# Swapping side chains on a minibinder against a phage protein

Our target was a coil-containing protein from an unclassified member of the Caudoviricetes, the tailed phages, and the sequence may represent just one domain. Its site was broad and mostly helical, with hydrophobic side chains interspersed with polar ones and a loop at the N-terminus.

The target sequence: MNKLTNAQIAVMKTPAAMEIIANEAYASLAVKLNTTSDLVKQAVESGNENALKMFAQLVTVGINQAASLVE

The starting minibinder, 79 residues with three helices: SIFIFLAKNMTKEQLIDFLSEFFKYQKEKLLEEMKKEIKKLAEEYKGNPEKLIEKVNEFLKEIYKEFEKVEKALEKLKQ

Co-folded model of the target and the binder:
Amino acid sequence: MNKLTNAQIAVMKTPAAMEIIANEAYASLAVKLNTTSDLVKQAVESGNENALKMFAQLVTVGINQAASLVE
Amino acid sequence: SIFIFLAKNMTKEQLIDFLSEFFKYQKEKLLEEMKKEIKKLAEEYKGNPEKLIEKVNEFLKEIYKEFEKVEKALEKLKQ
């Protein structure tokens, strides 16, 4: 069971699943930034300039981590 | 990390599609929170429309700048 099925991926694209995955992504970024996932989430949800910067960091970290494993 | 999990459990094509959808979801949620921030600015600068316009334009400029970085990062993954 090493790959997700198309049905599993479709479930992961639902808003509820996206929110769960987002919370896991905040936790991953929090480790990188040596802070808590609650503070990362608070920053992202602030709606100000800090939210934009935190979002950009999330994308950068996520893409870099994913790219390191994809042939 | 959730990104490592996704990378190990999807084909490259599935991963690119999913991350596009995921970051689009995040962008839309972020835009909803930013609308609330703009409404707060409108209340704060009620009676000073020139200053309000200045603040909103500065905020929109930063929004487009950061979103461009995201799109460039996604394009790099496709290569």

Every structure and binding outcome here was predicted, with no experimental measurement behind it. A script chose the swaps, and each design was built on the running best and compared with it. Swaps always refer to the binder.

## I63M

What I63M did, basically, was leave predicted binding about as it was. The isoleucine, on binder helix 3, rested against target L52, and methionine did the same. Binder F23 also picked up target F55, and binder F59 reached target L52, with no net benefit. Apparently either hydrophobic side chain could do this job. The starting design remained the running best.

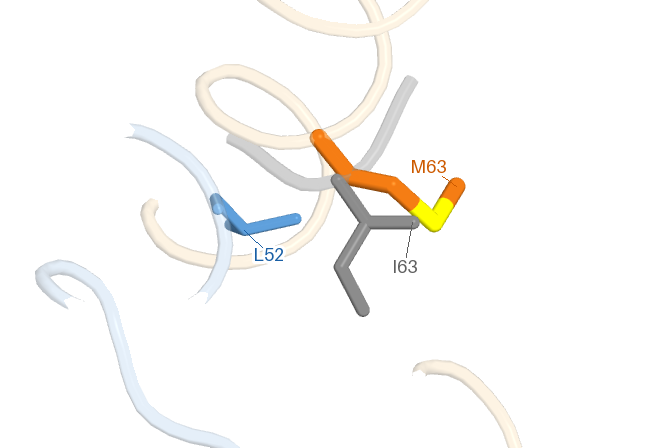
I63M beside target L52, with the old side chain in gray, the new one in orange and the target in blue. In every panel, a dashed line is a polar contact in that particular model; the discussion ignores those that don't recur across predictions.

## Y25F and E66D

The Y25F and E66D variant was predicted to bind less tightly than the running best. On binder helix 2, Y25 had touched target P15 and M18 and hydrogen-bonded to target E19, while E66, on helix 3, had met target L52. Phenylalanine lacks the hydroxyl and aspartate has a shorter reach, so either could have mattered. The variant could not be placed reliably on the target, and it was dropped.

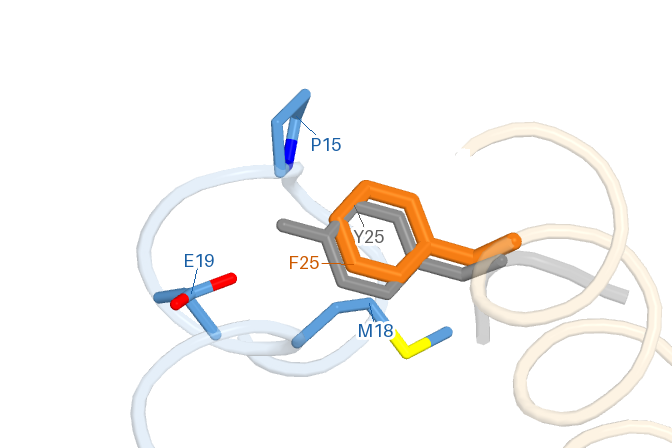
Y25F with target P15, M18 and E19.

## F18Q and E66F

Introducing F18Q and E66F sharply lowered computed binding. F18, on binder helix 2, had nestled among target M12, K13, M18 and I21, a largely greasy patch that polar glutamine would probably fill poorly. But the other swap put a bulky ring near target L52, and no trustworthy complex emerged, so I could not divide the blame.

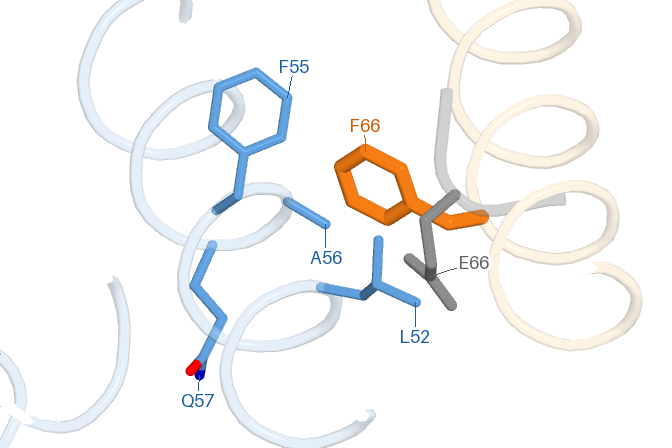
E66F, laid onto the earlier design's pose, with target L52, F55, A56 and Q57.

## N9M and F67R

The way I saw it, N9M with F67R was a large loss for predicted binding. N9, at the end of binder helix 1, had touched target L4 and shared a backbone hydrogen bond with it. F67, on binder helix 3, had leaned on target F55. Methionine can make the same backbone bond, so I suspected the charged arginine on a hydrophobic surface, though the variant's placement was too uncertain to check.

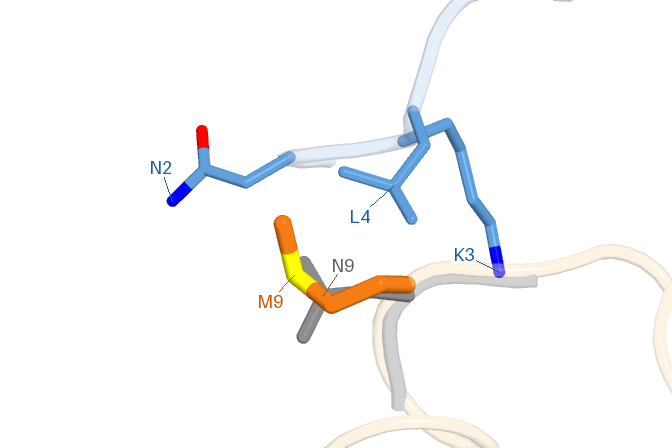
N9M alongside target N2, K3 and L4.

## Q14A and F67L

What Q14A and F67L did, basically, was reduce modelled binding. Q14, on binder helix 2, had hydrogen-bonded to target N6 and touched target I9. Alanine's side chain cannot make that bond, and leucine at binder position 67 offered target F55 no aromatic partner. Either loss was a plausible cause, and there was no dependable structure to decide between them.

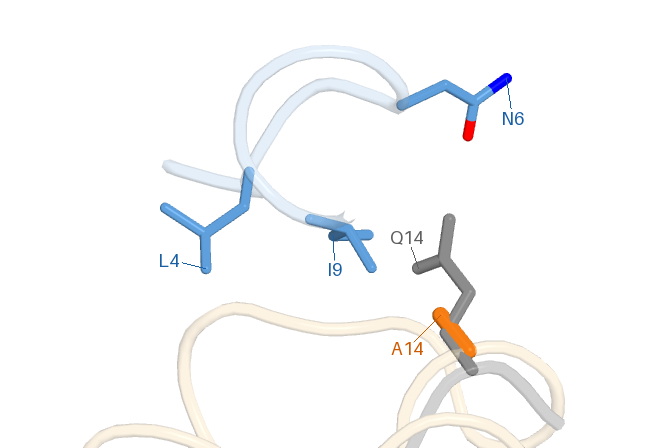
Q14A with target L4, N6 and I9.

## K8G

The complex with the K8G variant was predicted to hold far less tightly than the running best. This lysine, on binder helix 1, had lain against target L69, and without it the binder found no clear placement. Glycine removes the side chain and also tends to destabilize helices, so the cost may have come from lost packing, a frayed helix or both.

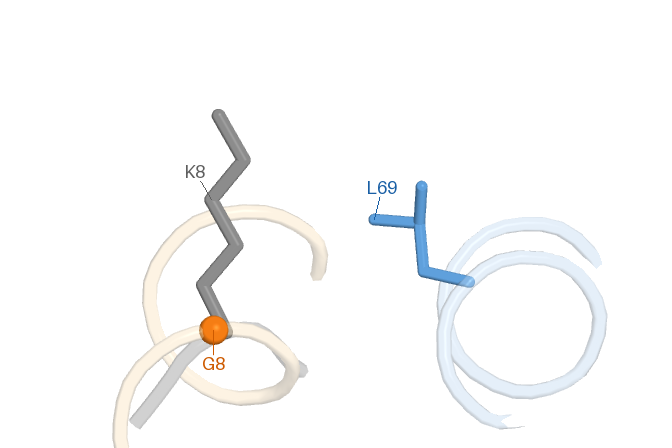
K8G next to target L69.

## E37N and V70L

Introducing E37N and V70L greatly lowered expected binding. E37, on binder helix 2, had met target loop residue G47, while V70, on binder helix 3, had sat against target F55 and V59. Leucine may have been too large there, or asparagine a poor match for the loop. The modelled arrangement was too doubtful to say.

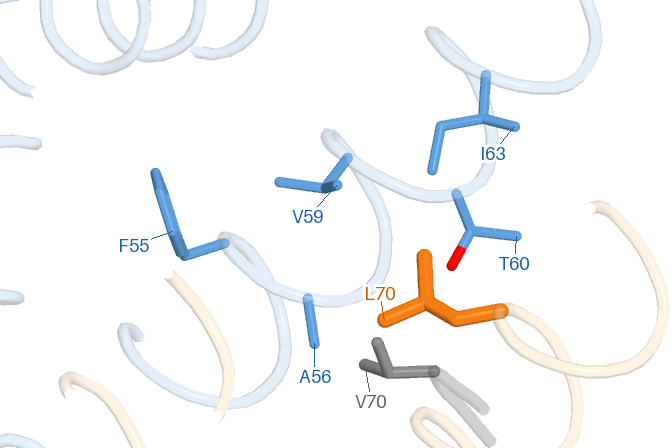
V70L among target F55, A56, V59, T60 and I63.

## I2K and Q26I

To my eye, I2K with Q26I was a heavy loss for predicted binding. I2, on binder helix 1, had contacted target E24 and A25, and Q26, on helix 2, had contacted target F55. You might expect lysine to welcome a nearby glutamate, but it also gave up a compact hydrophobic group, while isoleucine removed a polar amide. No convincing complex formed to show which mattered.

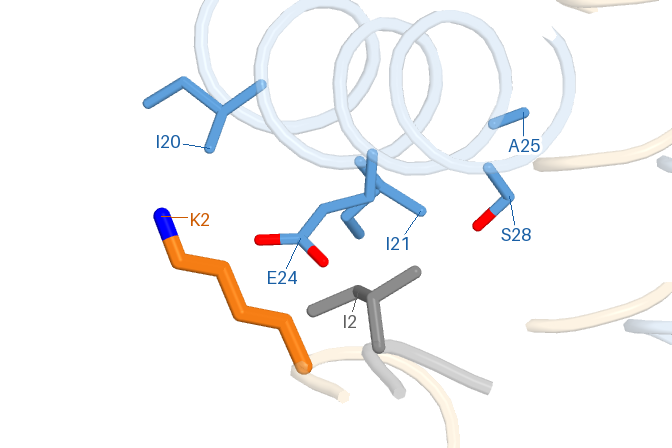
I2K with target I20, I21, E24, A25 and S28.

## A7I and E37N

What A7I and E37N did, basically, was cut computed binding severely. A7, on binder helix 1, had fitted against target A66 and L69, where a branched isoleucine might not have had room. However, both designs containing E37N fared badly and neither gave a reliable structure, so crowding was only one possible reading.

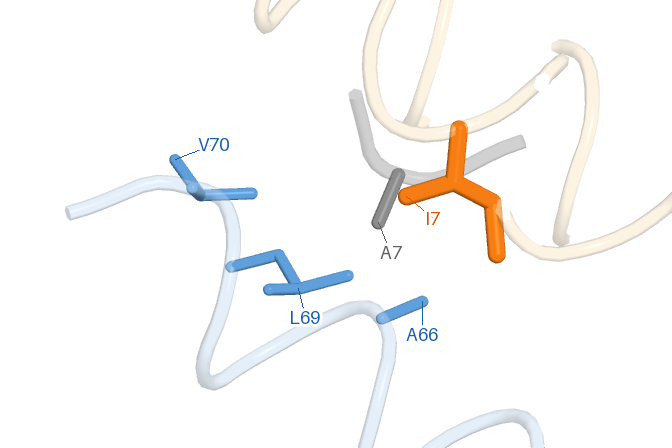
A7I facing target A66, L69 and V70.

## F22D and F59H

The F22D and F59H variant was modelled as binding far less tightly than the running best. F22, on binder helix 2, had covered target M18, I21 and A22, and F59, on helix 3, had touched target N48. Burying aspartate against a nonpolar patch is usually costly, which made it my main suspect, but the swaps came together and the resulting geometry was uncertain. The starting design was still the running best.

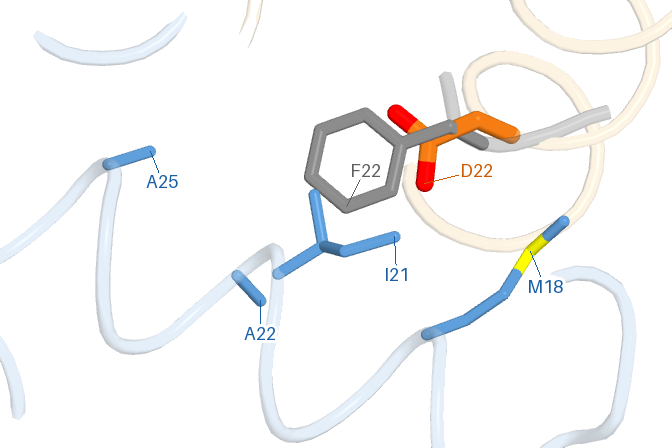
F22D with target M18, I21, A22 and A25.

## E33G and N48D

Introducing E33G and N48D raised predicted binding by a wide margin. E33, on binder helix 2, had pressed against target E45, whereas glycine only grazed the target from V44 to G47. Binder position 48, in a loop, had no lasting contact before or after. Elsewhere, binder F59 gained target L52 and binder E62 gained target E49.

Removing a glutamate that faced another glutamate may have relieved repulsion and let the helices settle, although neither swap was tested alone. Both were carried forward in the new running best.

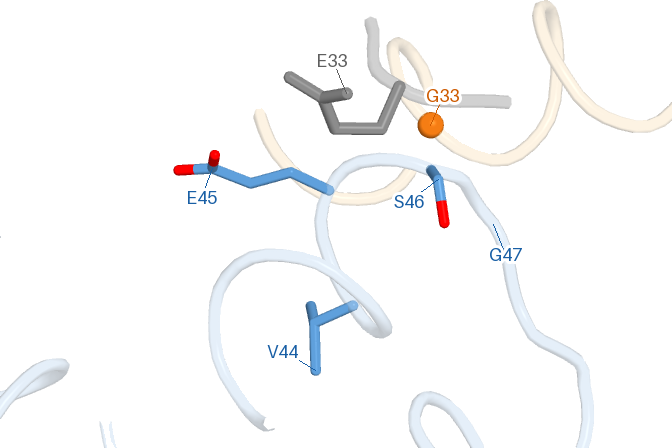
E33G beside target V44, E45, S46 and G47.

## N9V

The way I saw it, N9V was a gain for computed binding. At the end of binder helix 1, valine kept the backbone hydrogen bond and packing with target L4, and added target M1. Binder F5 also reached that methionine, and binder I4 met target Q65. Among the losses was a salt bridge from binder K29 to target E19.

A small hydrophobic side chain probably suited the target's nonpolar N-terminal residues better than an amide did. This design became the running best.

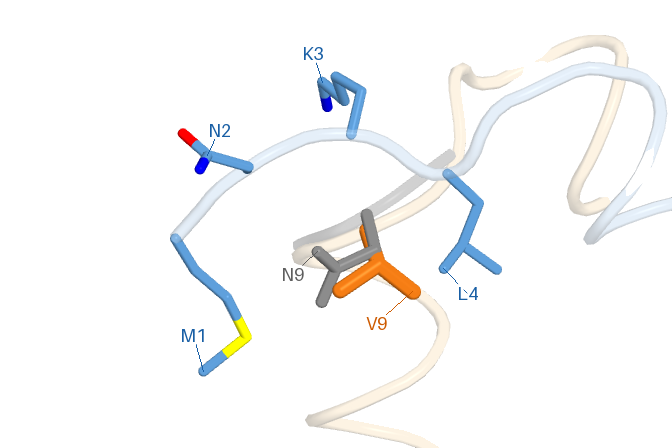
N9V alongside target M1, N2, K3 and L4.

## Q26N and I63M

What Q26N and I63M did, basically, was leave expected binding about level. On binder helix 2, the shorter amide still touched target F55. On helix 3, methionine kept target L52 and exchanged target E49 for K53. Binder Q14 and K36 gained hydrogen bonds while helix 1 lost some packing, and these shifts may have cancelled out. Neither swap was kept.

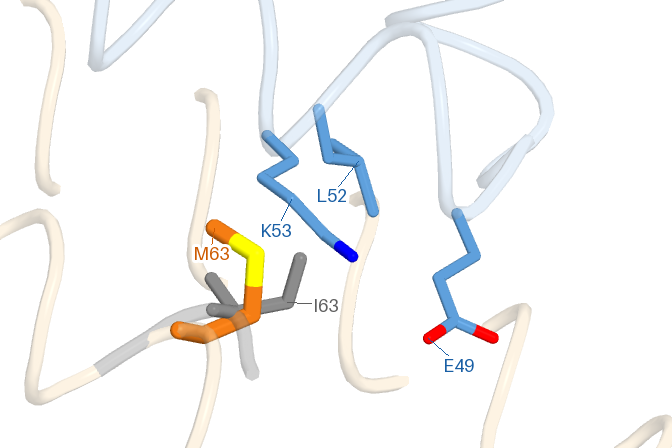
I63M with target E49, L52 and K53.

## K40Q

The K40Q variant was predicted to bind about as tightly as the running best. Neither lysine nor glutamine at this spot on binder helix 2 held a persistent contact, which probably explained the indifference. Binder S1 and K29 picked up polar links to target Q65 and E19, respectively, without evident benefit. The lysine stayed.

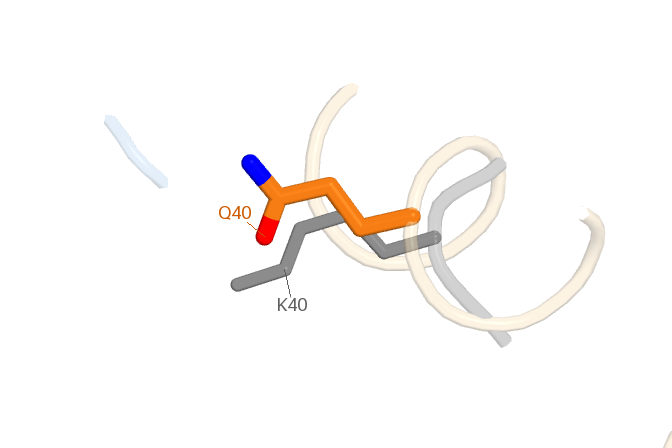
K40Q, with no target residue near enough to draw.

## V9L and Y25F

Introducing V9L and Y25F left modelled binding essentially intact. Leucine, like valine, touched target M1 and L4 and preserved the backbone bond. Phenylalanine stayed against target P15 and M18 but lost target E19, hydrogen bond included. That suggested the hydroxyl was dispensable here, and cast some suspicion on E66D in the earlier pairing, though the background had changed. The running best stood.

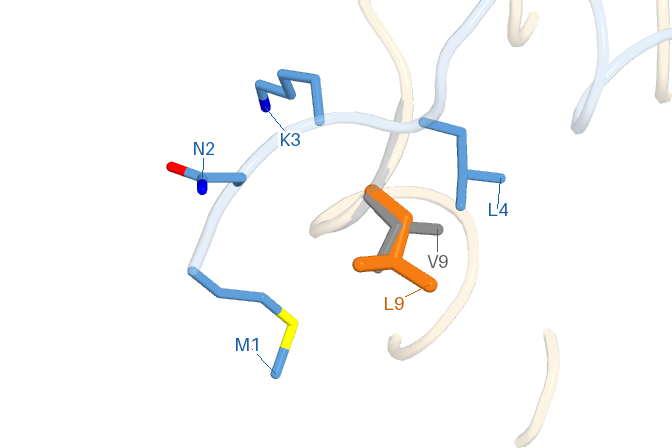
V9L beside target M1, N2, K3 and L4.

## V70N and A73N

As I read it, V70N with A73N was a major loss for predicted binding. In the running best, binder V70 lay against target A56 and V59, with a backbone hydrogen bond to target T60, and binder A73 touched target I63. These helix 3 positions now hydrogen-bonded through asparagine to target T60 and N64, but their contacts with the nonpolar residues disappeared, as did some packing elsewhere.

Why didn't the hydrogen bonds compensate? An amide must give up water to make them, so they probably earned too little to replace hydrophobic packing. The pair was discarded.

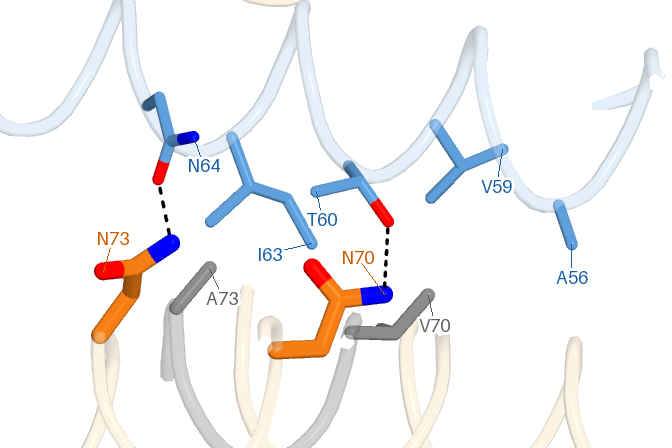
V70N and A73N with target A56, V59, T60, I63 and N64.

## F3L and A73I

What F3L and A73I did, basically, was boost computed binding. On binder helix 1, F3 had touched target L58, V59 and G62; leucine kept G62 and turned to target I21. On helix 3, isoleucine met target N64, where alanine had met target I63. Binder I2 gained target I20 and a backbone hydrogen bond to target E24, and binder L6 reached target M12, while helix 2 gave up some contacts.

Perhaps the smaller leucine let helix 1 seat better, or isoleucine covered more surface. The credit belonged to the pair, which entered the running best.

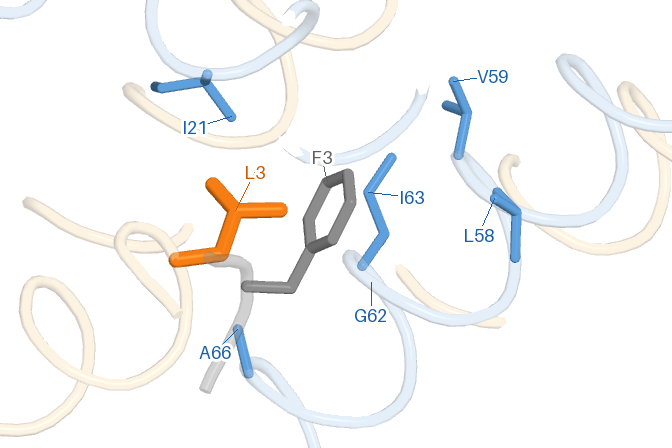
F3L among target I21, L58, V59, G62, I63 and A66.

## I4M and F59T

The complex with the I4M and F59T variant was expected to hold about as tightly as the running best. On binder helix 1, methionine retained isoleucine's contacts with target Q65 and L69. On helix 3, F59 had rested on target E49 and L52, whereas threonine merely brushed E49. The contacts did not explain why losing that ring cost so little. Neither swap was adopted.

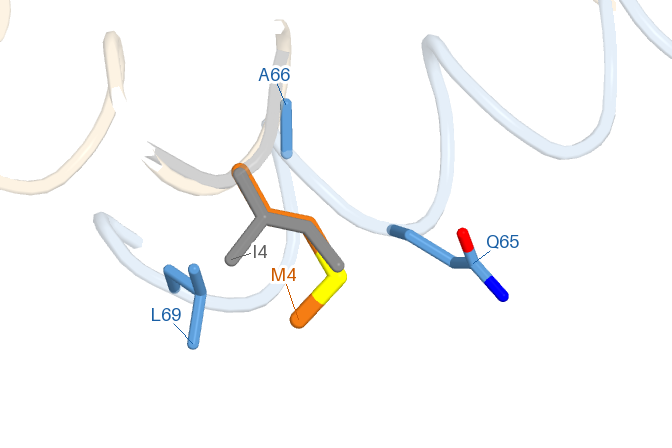
I4M with target Q65, A66 and L69.

## The resulting design

The overall best carried F3L, N9V, E33G, N48D and A73I, and its predicted binding was far better than the start's, with a confidently modelled interface.

Its sequence: SILIFLAKVMTKEQLIDFLSEFFKYQKEKLLEGMKKEIKKLAEEYKGDPEKLIEKVNEFLKEIYKEFEKVEKILEKLKQ

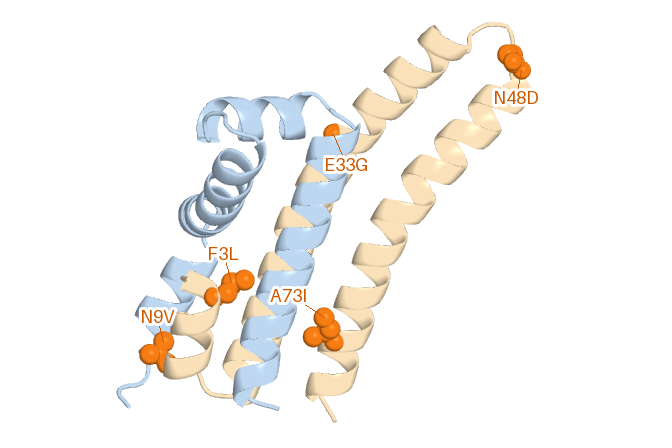
The whole final complex, with the target in pale blue, the binder in pale orange and the side chains that differ from the start as orange spheres.

## What this target wanted

The predictions favored a broad hydrophobic face across all three binder helices. On helix 1, that meant aliphatic side chains at positions 2 and 3 near target I21, a small one at 7, and valine or leucine at 9, with its backbone bonded to target L4. On helix 2, aromatic rings at 18, 22 and 25 gathered around target M18. On helix 3, isoleucine or methionine at 63 served target L52, and nonpolar residues at 70 and 73 faced target T60, I63 and N64.

Around that face, the best model paired binder D17, K29 and E62 with the opposite charges of target K13, E19 and K53. The predictions also favored glycine over glutamate at binder position 33, near target E45, at least alongside N48D.

They disfavored glycine at binder position 8, so a swap that suited one helix did not transfer to another. They also counselled caution with added bulk at 7 or 70, each tried only with E37N. Above all, though the evidence came from paired swaps, they went against polar or charged replacements at binder positions 2, 18, 22, 67, 70 and 73, even where those offered new hydrogen bonds.